# Editing a minibinder against a Rotaria ADP ribosyltransferase domain-containing protein

The target is an ADP ribosyltransferase domain-containing protein from Rotaria sp. Silwood2.

Target sequence: MANHLVRFRFVLKDIYDQLGDLMALELNAQTREVYRGQQMHFSEILDLFNSFKQNAPIIVNSFFSTSLDRHMAVGFLIAGCDKEHSMAHVPVLFTINIRKQDASSDWPFADISKLSNFHDEAEILFSPGHMFMIEKFQTIHEYDTMIYSIEMRLHNEAKFNLNDHYNRLKS

Starting binder: DDPEEEIRSLKRRFRVFADLSPDPEANLKRFDKAFETLKDAYENDGDEEIREALRALQQLAAEAMQELT

Predicted starting complex, target first:
């Protein structure tokens, strides 16, 4: 029983390739909103706002975990505020709009809930190096807590600069 | 480890942020008083006073962001 599950080799260095395989197997490519609640140092919020005003993309250089369930993301975020981690940290809710045309094999992201048969968690994991454009930057109130609400979309157009450089190296 | 370095780092970021507005000098004046309060709070080593001063800075920034959007 389970020998067919062993076809997926789960090694830490191969997570990137497994995300690519999961993304390719996804049959219902539809527009989705995914959420991430996160405490951030206030200086980072100023940096994000500057990027928003300058129409500059942001790059996330780590694996980036998100949820399809906004209530869960907000709930974790609010619970973190009660624990008082740092005086200079503020709660942030990222909303990422994923459209069918945003998928790229060079930068995989996928629903990894299938990797755990015991969880109904709808987790979408993004590989390192994804770029985003901030589309909306505002404050909202949830449970009498002020939260920075940052809406963004995937930015796949940065590849023009890399392709131009790469083409020069090939000649 | 140094509260003065932390204040300088925040001031640098607030200065870049203020330059996004049509009247940077007005925003800098609003922020300077709040930074003096934060500096005084750190010198008195009062955790609640530091927390209140940081919240005031955060509120001023949030108001300025709304004016810019």
């Amino acid at each position: 029983m389970a020998n067919h599950l062993v076809r997926f080799r789960f090694v830490l260095k191969d997570i990137y390739d497994q995300l690519g395989d999961l993304m390719a197997l996804e049959l219902n490519a539809q527009t989705r909103e995914v959420y991430r609640g996160q405490q951030m140092h206030f200086s980072e919020i100023l940096d994000l706002f500057n990027s928003f005003k300058q129409n500059a993309p942001i790059i996330v250089n780590s694996f980036f975990s998100t949820s399809l369930d906004r209530h869960m993301a907000v709930g974790f975020l609010i619970a973190g505020c009660d624990k008082e981690h740092s005086m200079a940290h503020v709660p942030v809710l990222f909303t990422i709009n994923i459209r069918k045309q945003d998928a790229s094999s060079d930068w995989p992201f996928a629903d990894i809930s299938k990797l755990s048969n015991f969880h109904d968690e709808a987790e979408i994991l993004f590989s390192p190096g994804h770029m985003f454009m901030i589309e909306k930057f505002q404050t909202i109130h949830e449970y009498d807590t002020m939260i920075y609400s940052i809406e963004m979309r995937l930015h796949n157009e940065a590849k023009f600069n890399l392709n131009d450089h790469y083409n020069r190296l090939k000649s | 480890d140094d509260p003065e370095e932390e204040i300088r780092s925040l001031k640098r970021r607030f200065r870049v942020f203020a330059d996004l507005s049509p009247d940077p000098e007005a925003n800098l004046k609003r922020f300077d008083k709040a930074f003096e309060t934060l500096k005084d709070a750190y010198e008195n080593d009062g955790d609640e006073e530091i927390r209140e001063a940081l919240r005031a800075l955060q509120q001023l920034a949030a108001e300025a962001m709304q004016e810019l959007t």

All structures and binding outcomes here are computer predictions, not measurements.

## Candidate 1

Relative to the starting design, is the R13T, F14Y variant predicted to bind more tightly or more loosely?

Prediction: Far more loosely. In the starting binder's first helix, Arg13 forms a salt bridge with target Asp47, and Phe14 rests against target Phe42 and Leu46. The candidate has no reliable bound structure. Losing the charge or placing a hydroxyl among hydrophobic groups could each be responsible.

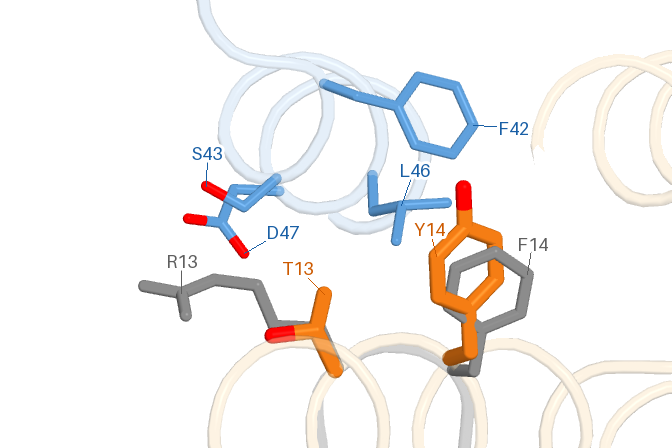
R13T and F14Y overlaid on the earlier pose, with old side chains gray, new ones orange, and target Phe42, Ser43, Leu46 and Asp47 blue. Each close-up shows one of several predicted models, with close polar atoms joined by dashes; the text counts only contacts that most of the models share.

## Candidate 2

How would you characterise the impact of L10N on the modelled bound state?

Prediction: It is strongly destabilised. Leu10, in the binder's first helix, only grazes target His41 and Ser43, yet with asparagine there the binder cannot be placed with confidence. Such light contacts do not explain the loss; leucine may support the binder's own fold.

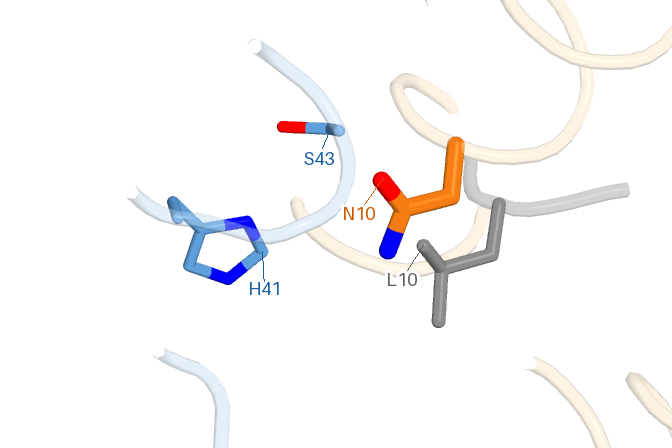
L10N beside target His41 and Ser43.

## Candidate 3

What do R13Q, I50Q, Q58V and M65I do to predicted binding strength?

Prediction: It falls sharply. Binder Arg13 gives up the charge that pairs with target Asp47. The other edits alter third-helix residues that meet target Met87, Phe42, Phe49 and Phe137. No dependable pose emerges, and no single edit can be blamed.

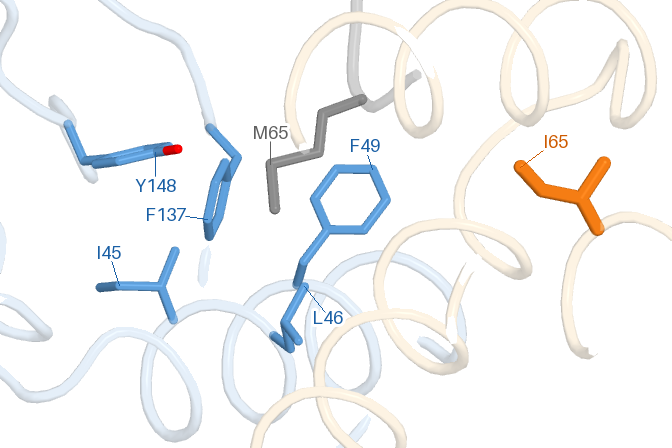
M65I overlaid on the earlier pose, near target Phe49 and Phe137.

## Candidate 4

Are E6F, L10E, M65R and L68N harmful or helpful to the complex?

Prediction: Very harmful. In the incumbent, the best design so far, Met65 and Leu68 cover target Phe49, while Glu6 and Leu10 skim target His41. The candidate finds no convincing placement, plausibly because charged or polar groups replace three hydrophobic side chains.

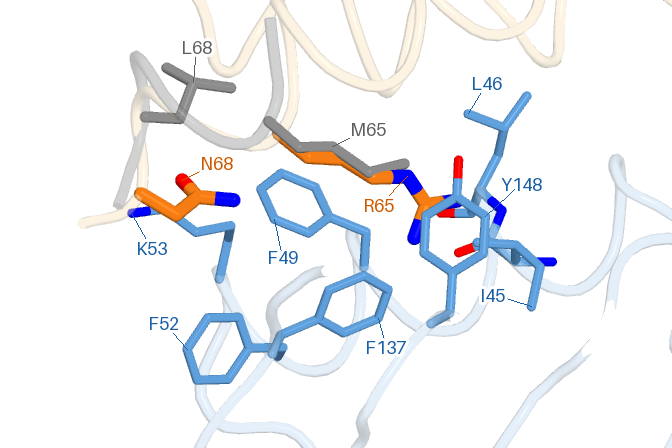
M65R and L68N overlaid on the earlier pose, near target Phe49, Lys53 and Phe137.

## Candidate 5

Relative to the incumbent, is the A62L variant expected to be a tighter or a looser binder?

Prediction: Tighter. Ala62, on the binder's third helix, hardly reaches target Tyr148, whereas leucine lies against target Met146. The longer side chain probably buries hydrophobic surface that alanine leaves open. A62L is carried forward.

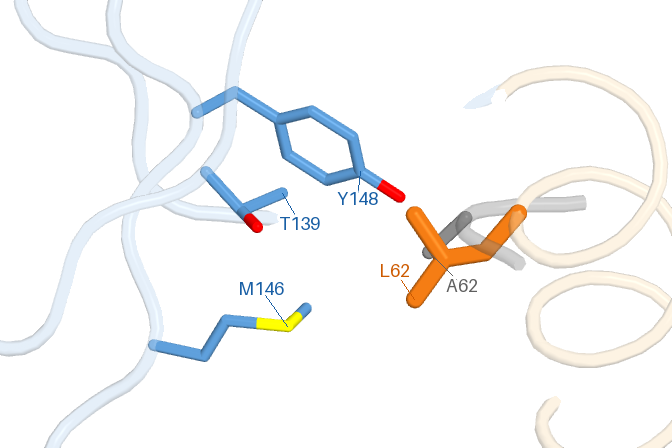
A62L with target Thr139, Met146 and Tyr148.

## Candidate 6

How does M65I affect the computed bound state?

Prediction: It is destabilised. Binder Met65 touches target Phe49, and isoleucine touches both Phe49 and Phe137. Binder Leu57 and Leu62 also gain contacts with target Phe42 and Tyr148, respectively. These gains do not explain the decline; flexible methionine may suit this helical site better than beta-branched isoleucine. Met65 stays.

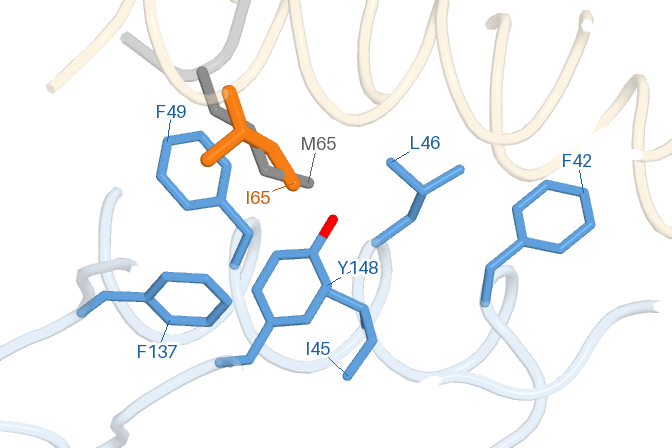
M65I among target Phe42, Phe49, Phe137 and Tyr148.

## Candidate 7

What is the impact of L20M and L54W on predicted binding strength?

Prediction: It increases. Binder Leu20 meets target Phe49, Asn50 and Lys53, of which methionine keeps only Lys53. On the third helix, Trp54 covers target Met87 and Ala88 as leucine does, perhaps more fully with its broad ring. Elsewhere, binder Glu6 gains a hydrogen bond to target His41. Both edits join the incumbent, their separate shares unknown.

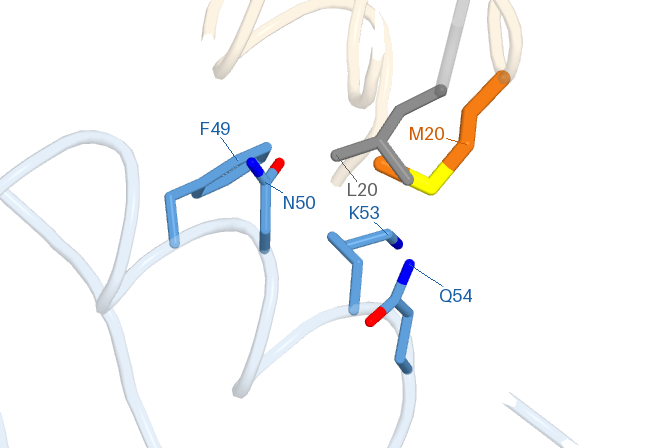
L20M beside target Phe49, Asn50 and Lys53.

## Candidate 8

Do E6D, F14I, D47E and A61R harm or help the complex?

Prediction: They harm it greatly. The incumbent's Glu6, Phe14, Asp47 and Ala61 contact target His41, Leu46, Met87 and Phe42, respectively, and the candidate has no trustworthy pose. A long, charged arginine may fit badly against target Phe42, and aspartate may fall short of His41.

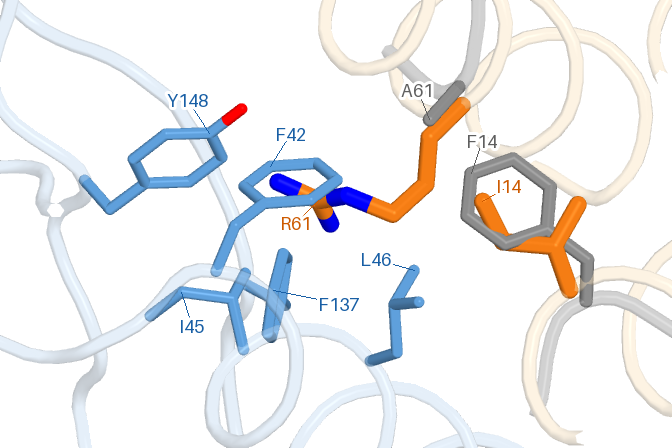
A61R and F14I overlaid on the earlier pose, near target Phe42 and Leu46.

## Candidate 9

With R13K, F14L, F17L and L62A, is modelled binding tighter or looser than the incumbent's?

Prediction: Tighter. Binder Lys13 preserves the salt bridge to target Asp47, and Leu14 and Leu17 take over the phenylalanines' contacts with target Leu46 and Phe49. Binder Met20 now reaches Phe49 too, so smaller side chains may let the first helix seat better.

The gain comes although Ala62 loses leucine's packing against target Thr139 and Met146, and binder Glu6 lets go of target His41. All four edits are kept, which does not show that returning to alanine helps in itself.

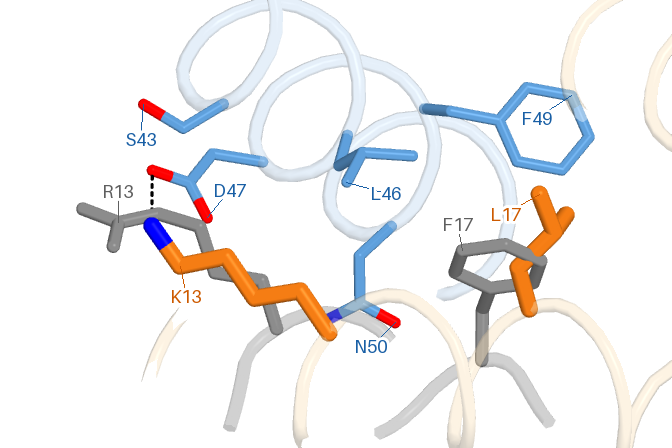
R13K and F17L with target Leu46, Asp47 and Phe49.

## Candidate 10

What becomes of the modelled bound state with L14G, L17Y, Q58T and Q59S?

Prediction: It is severely destabilised. The incumbent's Gln58 lies against target Phe42 and Val90 and hydrogen-bonds to the backbone of target Met87, a reach threonine may lack. Glycine at binder position 14 removes the side chain facing target Leu46 and tends to weaken helices. With the candidate's placement uncertain, both explanations are tentative.

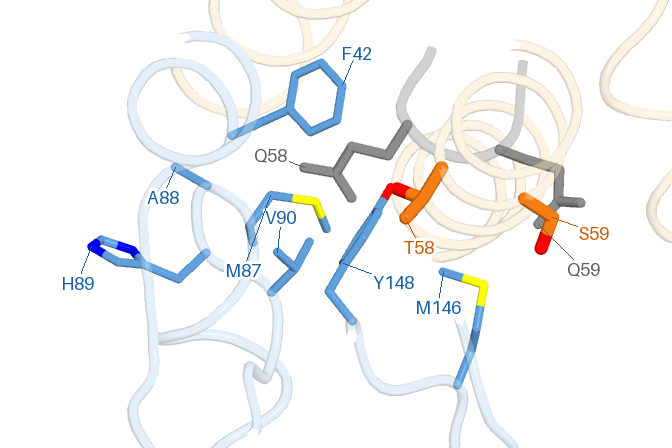
Q58T and Q59S near target Phe42, Met87, Val90 and Met146.

## Candidate 11

How does predicted binding strength respond to A61L?

Prediction: It drops steeply. Ala61, on the binder's third helix, sits against target Phe42. Leucine keeps that contact and adds target Leu46, but binder Met20 loses target Phe49. The likely reading is that space is tight here, and extra bulk disturbs the fit even while touching more of the target.

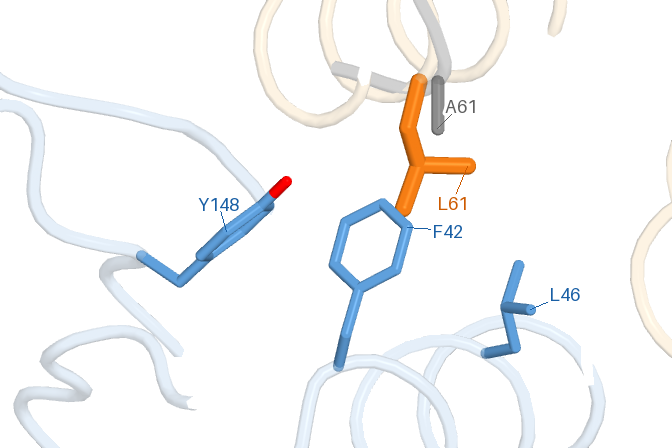
A61L with target Phe42, Leu46 and Tyr148.

## Candidate 12

Is the combination of F35V, I50Q, L57I and A62T harmful or helpful to the complex?

Prediction: Helpful. Binder Thr62 hydrogen-bonds to target Tyr148, which alanine only brushes. Gln50 keeps isoleucine's contact with target Met87, Ile57 just reaches target Phe42, and position 35, on the second helix, stays off the interface. Binder Glu6 regains its hydrogen bond to target His41, which binder Trp54 now touches too. The added polar contacts may explain the gain, though no edit is isolated. All four are carried forward.

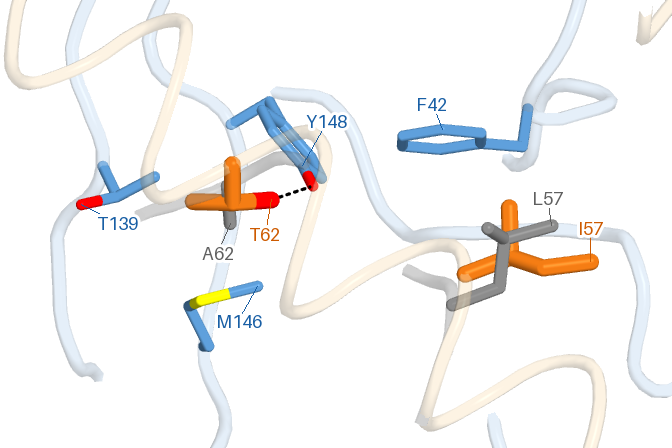
A62T and L57I near target Phe42, Met146 and Tyr148.

## Candidate 13

Is the V16Q, R51V, M65Y, T69G variant predicted to be a tighter or a looser binder than the incumbent?

Prediction: Much looser. Binder positions 16 and 51 keep their partners, but Tyr65 lacks methionine's contact with target Phe42, and Gly69 gives up threonine's contact with target Phe49. Hydrogen bonds from binder Gln58 and Gln66 to target Met87 and Thr139 also disappear, suggesting that the third helix sits less well.

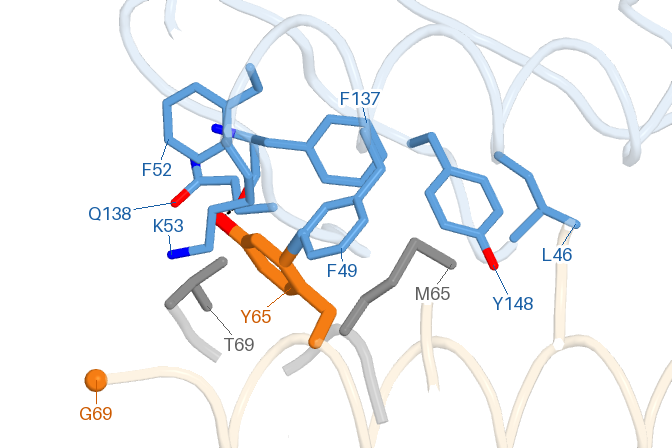
M65Y and T69G near target Phe49, Lys53 and Phe137.

## Candidate 14

How would you describe the effect of L17W, W54E, A61M and T69F on the computed bound state?

Prediction: It is destabilised. Binder Trp17 spreads beyond target Phe49 to Ile45, Leu46, Phe137 and Tyr148, and binder Met61 also reaches further than alanine. However, the pose shifts: Glu54 lacks tryptophan's contacts with target His41, Met87 and Ala88, and Phe69 meets target Gln138 instead of Phe49. Added bulk may displace the binder from a better arrangement.

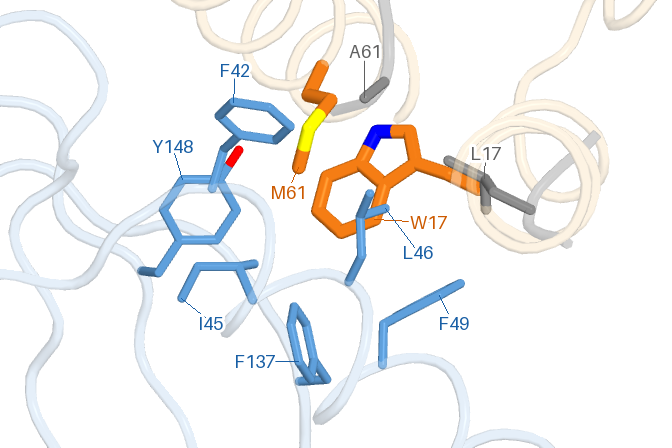
L17W and A61M among target Phe42, Ile45, Leu46 and Phe49.

## Candidate 15

What impact do L14F, L17E, M65K and Q66E have on expected binding strength?

Prediction: It decreases greatly. The incumbent's Leu17 and Met65 both touch target Phe49, and its Gln66 hydrogen-bonds to target Thr139. No credible bound structure results, possibly because glutamate at 17 and lysine at 65 would have to shed water to lie against aromatic rings.

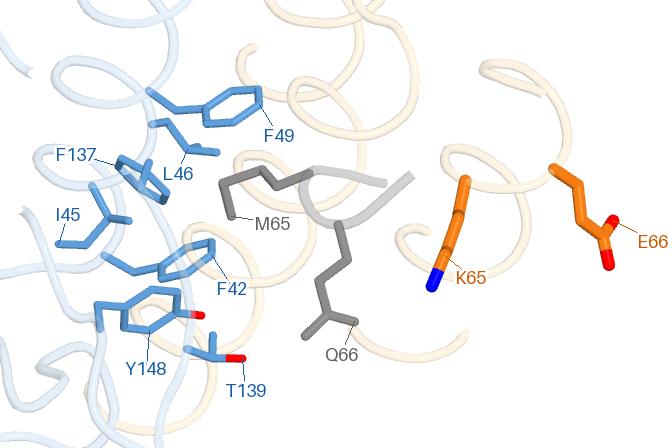
M65K and Q66E overlaid on the earlier pose, near target Phe49, Phe137 and Thr139.

## Candidate 16

Is V16R harmful or helpful to the complex?

Prediction: Neither; it is roughly neutral. Val16, on the binder's first helix, only skims target Asn50. Arginine rests against that residue and adds a salt bridge to target Asp47. The bridge may be worth little because binder Lys13 already pairs with that aspartate. The incumbent keeps Val16.

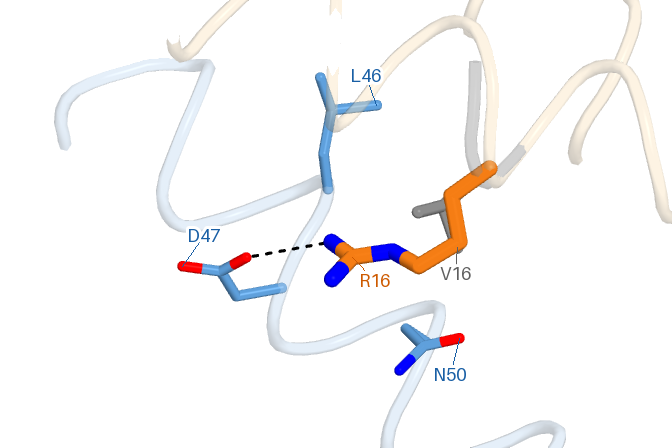
V16R beside target Leu46, Asp47 and Asn50.

## Candidate 17

Compared with the incumbent, do E6K, L10D, L17N and L68I give tighter or looser predicted binding?

Prediction: Far looser. Before the edits, binder Glu6 hydrogen-bonds to target His41, Leu10 grazes target Leu46, and Leu17 and Leu68 cover target Phe49. Afterwards the binder has no well-defined placement. Making positions 10 and 17 polar is a plausible cause, consistent with earlier candidates, but the other edits may contribute.

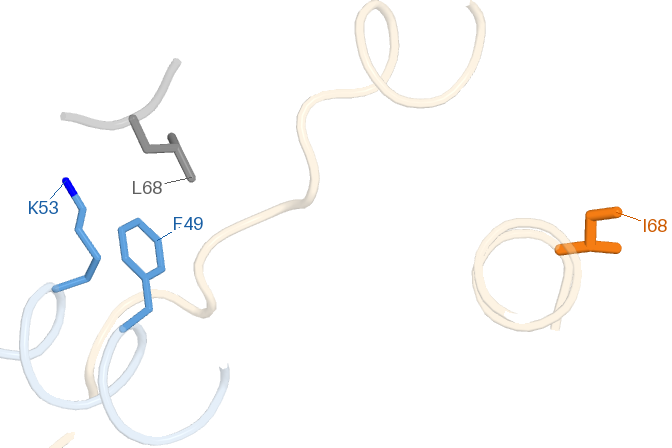
L68I overlaid on the earlier pose, beside target Phe49 and Lys53.

## Candidate 18

How do R15N, D40T, T62L and M65I affect the modelled bound state?

Prediction: It is essentially unaltered. Binder positions 15 and 40 make no lasting target contact before or after. Leu62 trades the hydrogen bond to target Tyr148 for packing against Met146, while Ile65 keeps target Phe49 and Phe137 but loses Phe42. Since leucine at 62 helps and isoleucine at 65 hurts as earlier single edits, their effects may cancel here. The incumbent stays.

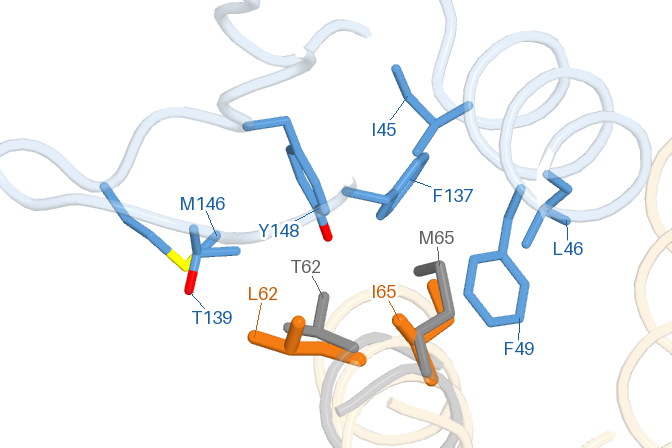
M65I and T62L with target Phe49, Phe137, Met146 and Tyr148.

## The resulting design

The best design overall is candidate 12, predicted to bind far better than the start. It carries R13K, F14L, F17L, L20M, F35V, I50Q, L54W, L57I and A62T.

Final binder: DDPEEEIRSLKRKLRVLADMSPDPEANLKRFDKAVETLKDAYENDGDEEQREAWRAIQQLATEAMQELT

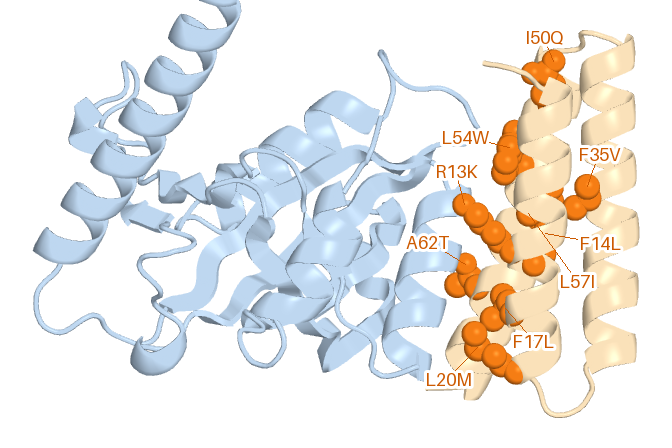
The final complex, with the target pale blue, the binder pale orange and side chains that differ from the start as orange spheres.

## What does this target want from a binder?

The predictions favor moderately sized hydrophobic side chains over the target's Phe42, Leu46, Phe49 and Phe137. The binder supplies Leu14, Leu17 and Met20 from its first helix, and Met65, Leu68 and a small Ala61 from its third. A large ring is accommodated at binder position 54, against target His41, Met87 and Ala88.

Around this core, the favored design places a positive charge at position 13 opposite target Asp47. Its Glu6, Gln58, Thr62 and Gln66 hydrogen-bond to target His41, the Met87 backbone, Tyr148 and Thr139, respectively. Leucine is also workable at 62, reaching target Met146 instead. Most of these preferences come from grouped edits, so their individual weights are uncertain.

The predictions argue against replacing binder Leu10 with a polar residue, enlarging Ala61, or changing Met65 to isoleucine alone. Less directly, they disfavor charged or strongly polar side chains at 17, 65 and 68, which face target Phe49. Throughout, they appear to reward a good fit more than additional contacts.